Mutating an antibody Fv against a DUF6894 domain-containing protein

Target, a DUF6894 domain-containing protein from the Rhizobium/Agrobacterium group (residues written without a prefix): MTEFYFNIVTAAGTILDDEGTDLRDLDIAQTQAVKDVRALMSDAILGGRDISGRVVEICDSSGEVLRTVPFMDTFTRES

Starting Fv (heavy chain H: and light chain L:, each numbered sequentially): VH: EVTLKESGPALVKPTQTLTLTCTFSGFSLDTRGNAVGWIRQPPGKALEWLANIWSNDKKRYNPSLKNRLTISKDTSKNQVVLTMTNMDPVDTATYYCARIQSKAFDVWGQGTMVTVSS VL: DIQMTQSPSSLSASVGDRVTITCLASEDTGYDVAWYQQKPGKAPKLLIYAAFLLQSGVPSRFSGSGSGTDYTLTISSLQPEDFATYYCQQSGSYPWTFGGGTKVEIK

Folding the sequences together gives this model.
Amino acid sequence: MTEFYFNIVTAAGTILDDEGTDLRDLDIAQTQAVKDVRALMSDAILGGRDISGRVVEICDSSGEVLRTVPFMDTFTRES
Amino acid sequence: EVTLKESGPALVKPTQTLTLTCTFSGFSLDTRGNAVGWIRQPPGKALEWLANIWSNDKKRYNPSLKNRLTISKDTSKNQVVLTMTNMDPVDTATYYCARIQSKAFDVWGQGTMVTVSS
Amino acid sequence: DIQMTQSPSSLSASVGDRVTITCLASEDTGYDVAWYQQKPGKAPKLLIYAAFLLQSGVPSRFSGSGSGTDYTLTISSLQPEDFATYYCQQSGSYPWTFGGGTKVEIK
Repeated sequence: MTEFYFNIVTAAGTILDDEGTDLRDLDIAQTQAVKDVRALMSDAILGGRDISGRVVEICDSSGEVLRTVPFMDTFTRES
Repeated sequence: EVTLKESGPALVKPTQTLTLTCTFSGFSLDTRGNAVGWIRQPPGKALEWLANIWSNDKKRYNPSLKNRLTISKDTSKNQVVLTMTNMDPVDTATYYCARIQSKAFDVWGQGTMVTVSS
Repeated sequence: DIQMTQSPSSLSASVGDRVTITCLASEDTGYDVAWYQQKPGKAPKLLIYAAFLLQSGVPSRFSGSGSGTDYTLTISSLQPEDFATYYCQQSGSYPWTFGGGTKVEIK
């Protein structure tokens, strides 16, 4: 188990995750991030807002970014 | 306003140890997630990453410089120090320190030119 | 080590031109690519991070795209102040590595 932090980079600044979450590995952390990001985008769309330009940064306890997941990369666009 | 400035000798003899100090303001290395890195650029050549240090003293080094590098910080002085042993003429370069945000170097110092010559 | 192959090594362009610079990573770096501008005698300046995010204070004519191994910096309408050398940088894997640079010159 490793503690991961999910920070959200926005145009106005970074929203820090001060709590952290214990998860088995980085791939599981990414799966959790994708789920949370999709929920955030759903709420934003219902409020008439597009937040798809954001990214989530999955960090370790030092604050080093281990993986960057763009909101836009969490869903598939229909061609 | 975030600023960084490198200081150290302009001339070093081969085999000597180089010590560079990065003095910064506008952010603190006491804050989790803040980090500083060192990068060098030989005259007319591309940039080469050297080392990073985070607020919790986590460190990363370029393995191509095999135990020649030591990075440390003094949070009370807003300083980061890079030490590089056994200097050689091929190490002649401009040395930069820079703040790390989002896996990139978002603010750079002006750089300091270090010449290694007999 | 991930090698960043930047192309072209130099180009000549006129004010108003659309300029495209590419970097090819030897291994998948995801979105962990940054682009820098460097003018002679000056430190590099960050333009783009996370492959596509525009750094604060950078003009919107600069944009980045790509993921995986193929990355592009685009200047939609070249301005006189944009004549410089441009570098890509990957941070997906240690050691962090830079491309060889692209010199953009006035035609």

All structures and binding outcomes here are computed predictions, not measurements.

1. The mutant with H:S55L and H:K103E should bind far less avidly than its parent, the starting Fv. In CDR-H3, H:K103 rests against target V65 and hydrogen-bonds to its backbone, while H:S55 in CDR-H2 only grazes S62. The mutant has no reliable pose. Glutamate cannot donate lysine's hydrogen bond and brings negative charge near E64, a plausible cause, though the two mutations are not separated here.

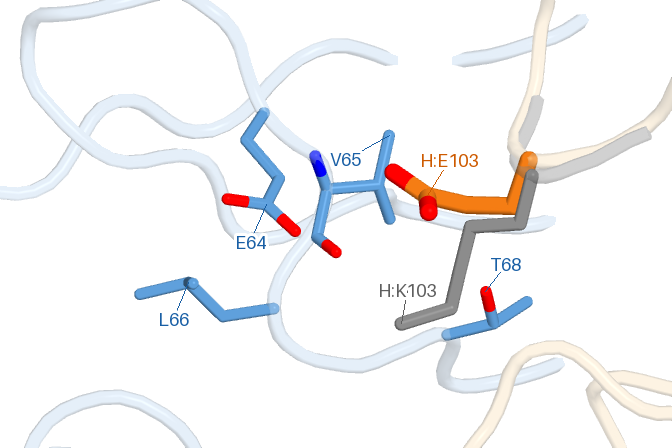
H:K103E on the parent's pose near E64, V65 and T68, with the old side chain gray, the new one orange and target residues blue. Dashes in these pictures mark polar contacts in a single prediction; the discussion ignores those that don't recur across predictions.

2. The predicted effect of H:W54Y, H:N56K and H:R60Y on affinity is severely detrimental. In the parent, these CDR-H2 positions all face one target loop: H:W54 lies against E64, H:N56 touches S62, and H:R60 forms a salt bridge with E64. No dependable complex emerges for the mutant, so the damage cannot be traced to a particular contact.

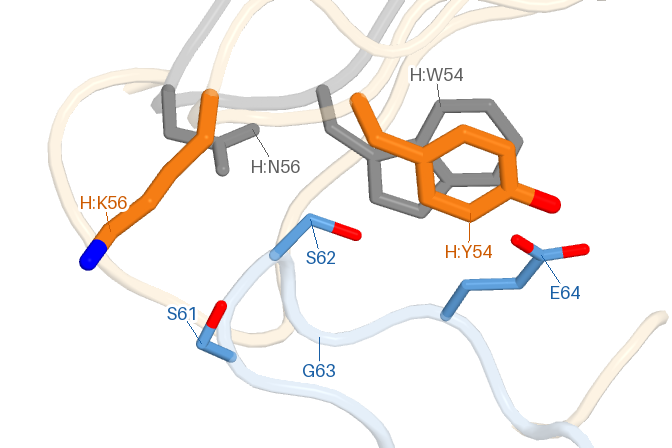
H:W54Y and H:N56K beside target S61, S62, G63 and E64.

3. With H:W54Y alone, predicted binding goes down sharply. The Fv adopts a different pose, in which the tyrosine meets E19 instead of the E64 that tryptophan covers. The larger indole ring may help seat this version of the Fv on the target loop. The starting design remains the parent.

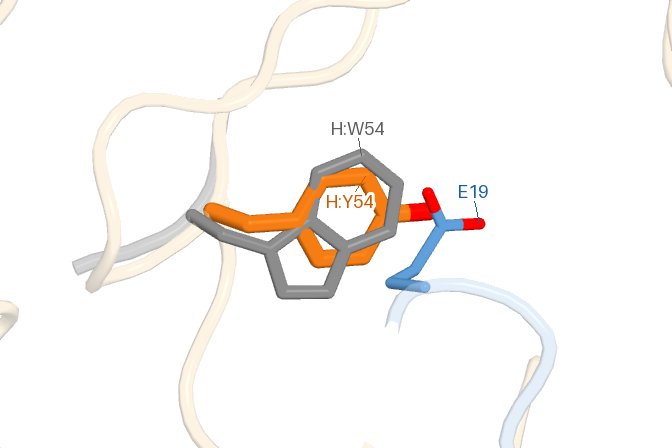
H:W54Y near target E19, with the parent laid onto the mutant's pose.

4. The set H:G33H, H:W54K and H:K58Y is predicted to underperform the parent by a wide margin, and it cannot be placed on the target with any certainty. It removes the ring lying against E64 and the salt bridges from H:K58 to D60 and E64. It also adds bulk in CDR-H1, where H:G33 skims S62 and G63. Lost packing, lost charge pairing or crowding could each be responsible.

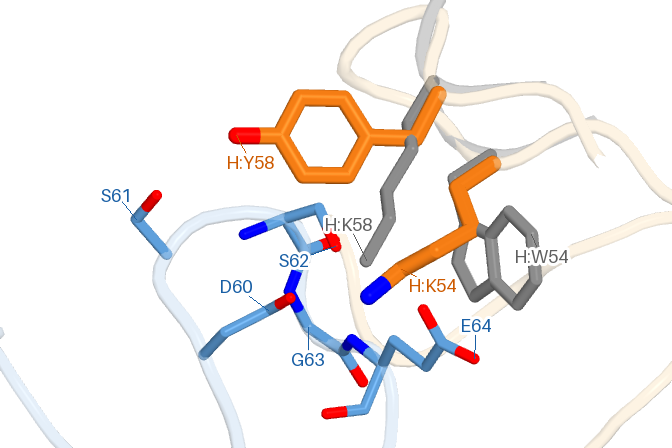
H:K58Y and H:W54K on the parent's pose, along target residues D60 to E64.

5. Introduce H:N56K and H:R60Y, and you get a decline in predicted binding. H:K56 keeps the contact with S62 and adds a hydrogen bond between their backbones, while H:Y60 replaces the salt bridge to E64 with a hydrogen bond and packing. The pose shifts, giving CDR-H1 new contacts with N7, L16 and G63. However, H:K58 loses its salt bridges and H:K103 its bond to V65, which suggests that these lysine interactions are worth more than the gains.

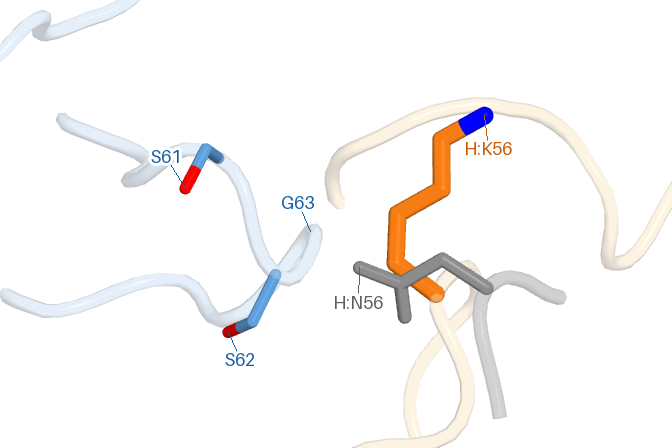
H:N56K beside target S61, S62 and G63.

6. The next mutant carries H:R32Y, H:W54Y and H:R60N, and is predicted to bind more strongly than the parent. Where H:R32 in CDR-H1 touches Y5 and S61, tyrosine nestles against L16, S61, S62 and G63 and hydrogen-bonds to the backbone of D60. H:Y54 spans S62, G63 and E64, while H:N60 gives up the salt bridge and scarcely reaches E64. H:W54Y, damaging alone, is thus accommodated in this company, so a mutation's value can depend on its neighbours. This mutant becomes the parent.

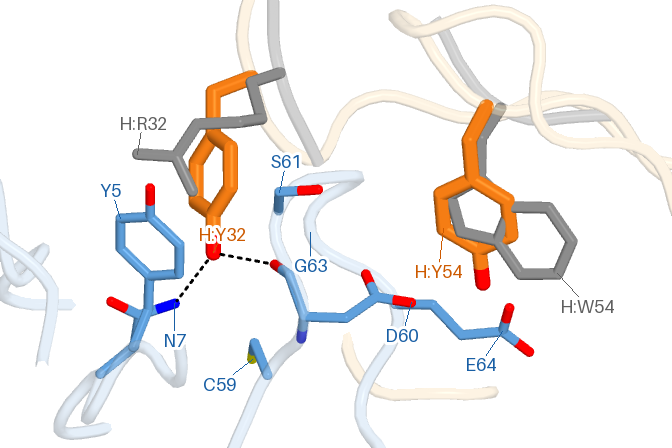
H:R32Y and H:W54Y with target Y5, D60, S61, G63 and E64.

7. With H:Y54S and L:Y31E, the Fv should bind much less avidly than the new parent, and no convincing pose is found. Serine is probably too small to replace the ring lying across S62 to E64. In CDR-L1, L:Y31 contacts T68, P70 and D73 and hydrogen-bonds to D73, a carboxylate that glutamate would tend to repel. Either mutation could account for the drop.

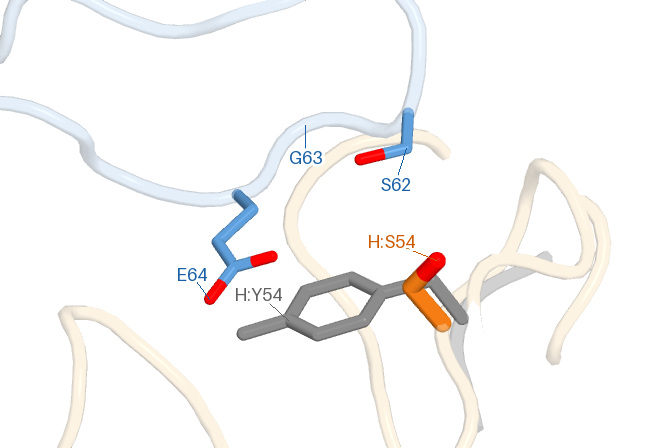
H:Y54S on the parent's pose, beside target S62, G63 and E64.

8. The expected effect of H:K103A on affinity is strongly detrimental, and the modelled complex becomes uncertain. Alanine cannot reproduce the lysine's hydrogen bond to the V65 backbone and offers little to lie against that residue. Because this single mutation adds neither bulk nor negative charge, it points to the lysine side chain itself as an anchor.

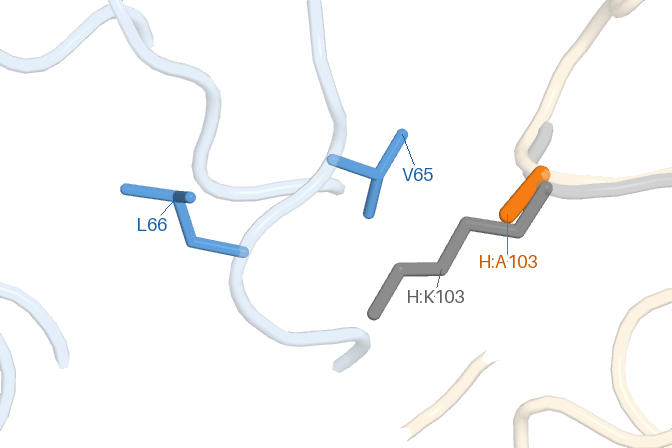
H:K103A on the parent's pose, near target V65 and L66.

9. When H:Y32R restores the original arginine, predicted binding goes down. Arginine touches Y5, S61 and S62, hydrogen-bonds to the D17 backbone and forms a salt bridge with D18. It gives up tyrosine's contacts with L16 and G63 and the bond to the D60 backbone. A ring fitted against the loop appears to serve better here than an extra charge pair, and H:Y32 stays.

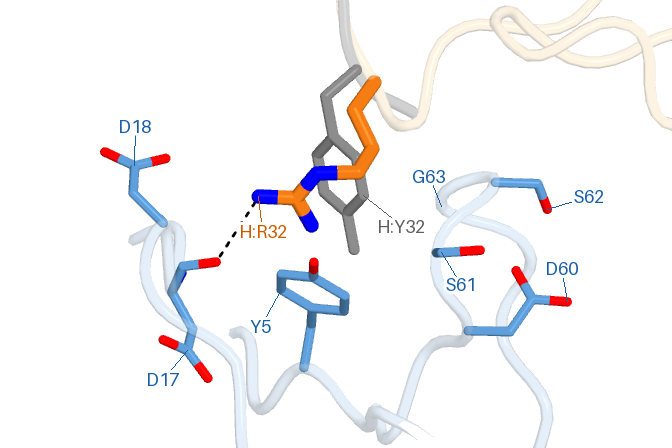
H:Y32R among target Y5, D17, D18 and D60 to G63.

10. H:K103Y is predicted to fall far short of the parent and yields no trustworthy pose. Tyrosine has size and can donate a hydrogen bond, yet it fails to stand in for lysine at V65. Taken with the alanine result, this suggests that the site needs lysine's flexible reach, its positive charge on an acidic surface, or both.

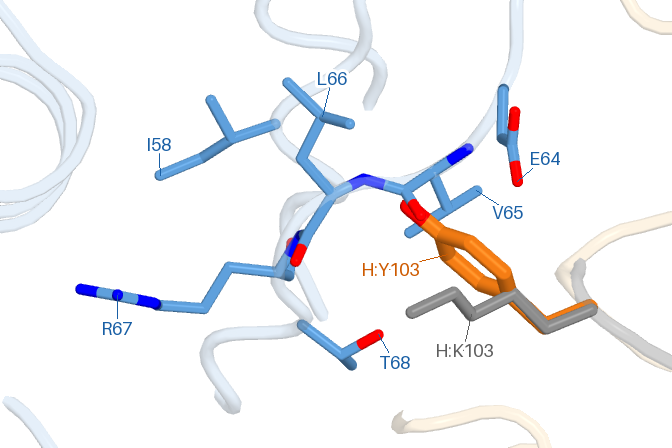
H:K103Y on the parent's pose, near target I58 and E64 to T68.

11. Introduce H:S55F and H:S102T, and the result is a steep decline in predicted binding. Phenylalanine settles against S62, and H:N56 gains a hydrogen bond to the same residue. In CDR-H3, threonine touches E57 but lacks the hydrogen bond that serine makes to it. That lost bond may be the cost, although a poor fit of the bulky phenylalanine cannot be excluded.

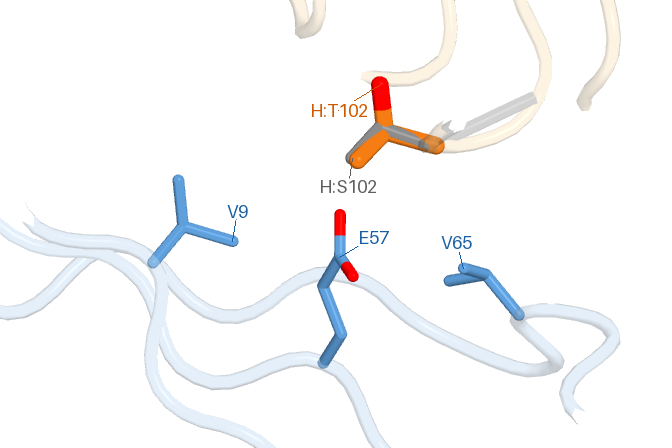
H:S102T with target V9, E57 and V65.

12. A mutant combining H:S102H and L:G30K is predicted to bind more strongly than the parent. Histidine preserves the hydrogen bond to E57 and adds packing against both E57 and V9, on the target's strands. L:K30 reaches R67 from a position where glycine makes no lasting contact. Both mutations extend the interface, so neither can take sole credit, and both pass into the new parent.

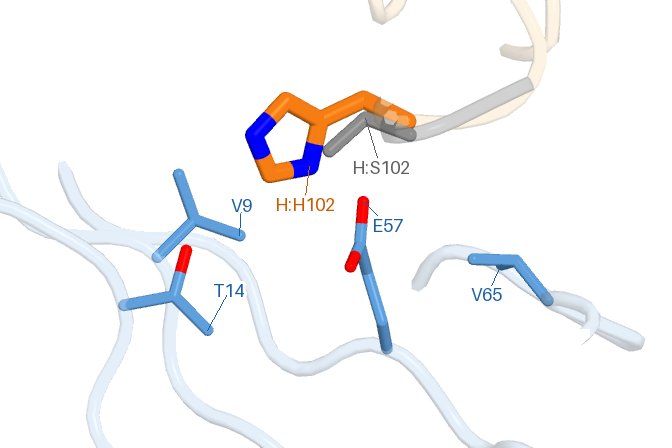
H:S102H with target V9, T14, E57 and V65.

13. The Fv with H:Y32H, H:N56H and H:H102W should bind far less avidly than this parent. Histidine at H:32 may be too short to keep tyrosine's bond to the D60 backbone, H:N56H changes a contact with S62, and tryptophan may be too large for the space by V9 and E57. With no reliable pose to inspect, these remain conjectures.

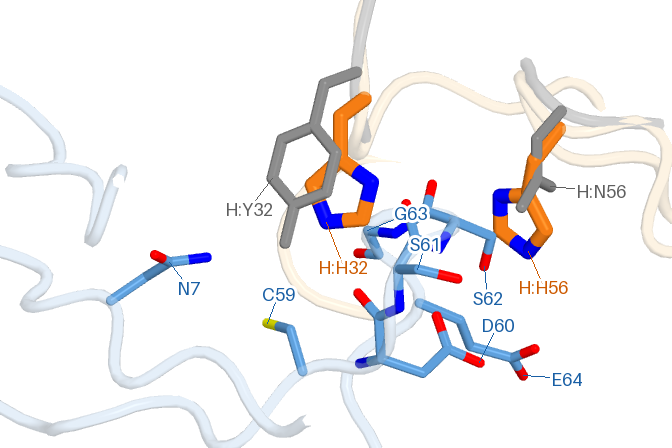
H:Y32H and H:N56H on the parent's pose, near target N7 and C59 to E64.

14. The computed effect of H:N60F and L:Y31F on affinity is detrimental. Phenylalanine at H:60 hardly engages E64, much like asparagine. L:F31 still lies against P70 and D73 but has no hydroxyl to bond to D73. Elsewhere, H:Y32 trades its bond to the D60 backbone for one to N7, H:N56 gains a bond to S62, and H:Y54 and H:K58 lose touch with G63 and S62, respectively. The missing hydroxyl or this heavy-chain rearrangement could explain the decline.

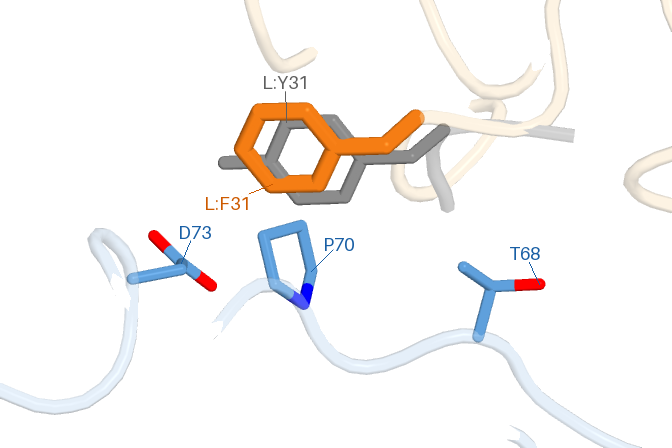
L:Y31F with target T68, P70 and D73.

15. With H:S55L, predicted binding goes up. Leucine sits against S62, which serine only brushes, although neighbouring H:N56 loses its own contact there. Leucine presumably covers this edge of the loop better. Phenylalanine also reaches S62 in mutant 11, but its effect is entangled with that of H:S102T. The result further points to H:K103E as the likely problem in mutant 1, albeit in a different parent. H:S55L is kept.

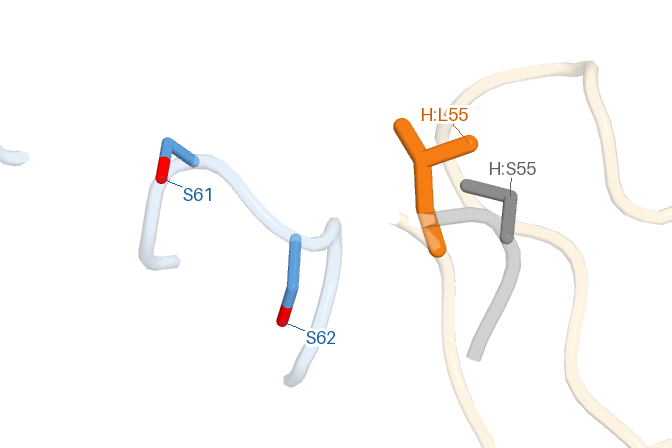
H:S55L beside target S61 and S62.

Mutant 15 is the best design overall and is predicted to bind far more strongly than the starting Fv, with a confidently modelled interface. It carries H:R32Y, H:W54Y, H:S55L, H:R60N, H:S102H and L:G30K.

Final Fv: VH: EVTLKESGPALVKPTQTLTLTCTFSGFSLDTYGNAVGWIRQPPGKALEWLANIYLNDKKNYNPSLKNRLTISKDTSKNQVVLTMTNMDPVDTATYYCARIQHKAFDVWGQGTMVTVSS VL: DIQMTQSPSSLSASVGDRVTITCLASEDTKYDVAWYQQKPGKAPKLLIYAAFLLQSGVPSRFSGSGSGTDYTLTISSLQPEDFATYYCQQSGSYPWTFGGGTKVEIK

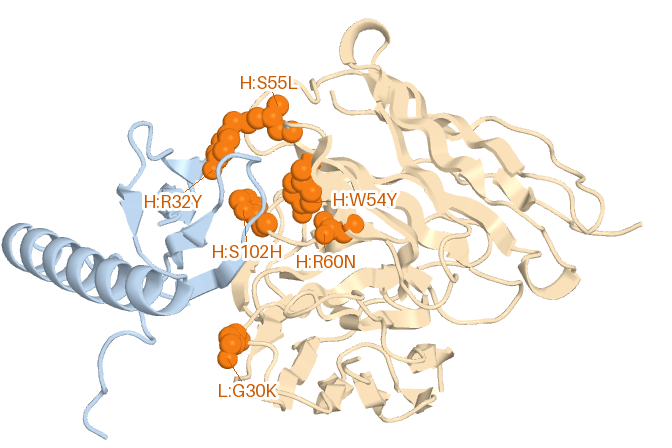
The whole final complex, with the target pale blue, the binder pale orange and side chains that differ from the start as orange spheres.

The predictions favor a heavy chain that wraps the target's acidic loop from D60 to E64. That means tyrosine at H:32 for packing and a backbone hydrogen bond, leucine at H:55 against S62, and lysine at H:58 to pair with D60 and E64. H:54 appears to want an aromatic ring, with tyrosine succeeding only alongside H:R32Y and H:R60N. In that setting H:60 needs no charge, and its asparagine hydrogen-bonds to E64 in the final model.

Beside the loop, they favor lysine at H:103 against V65 and a hydrogen-bond donor for E57 at H:102, where histidine also covers V9. The favored light chain keeps L:Y31 against P70 and D73. L:K30 is less certain, since it arrives with H:S102H and is not among the final model's main contacts. L:D32 bonds to T68, L:Y94 bonds to E64, and L:F52 and L:L53 cover V55, but these positions are untested.

The predictions argue most clearly against replacing H:K103 or returning H:32 to arginine. Combined mutants also caution against removing the ring at H:54, the hydroxyl at L:31 or the charge at H:58, and against gaining new contacts at the expense of the lysine anchors.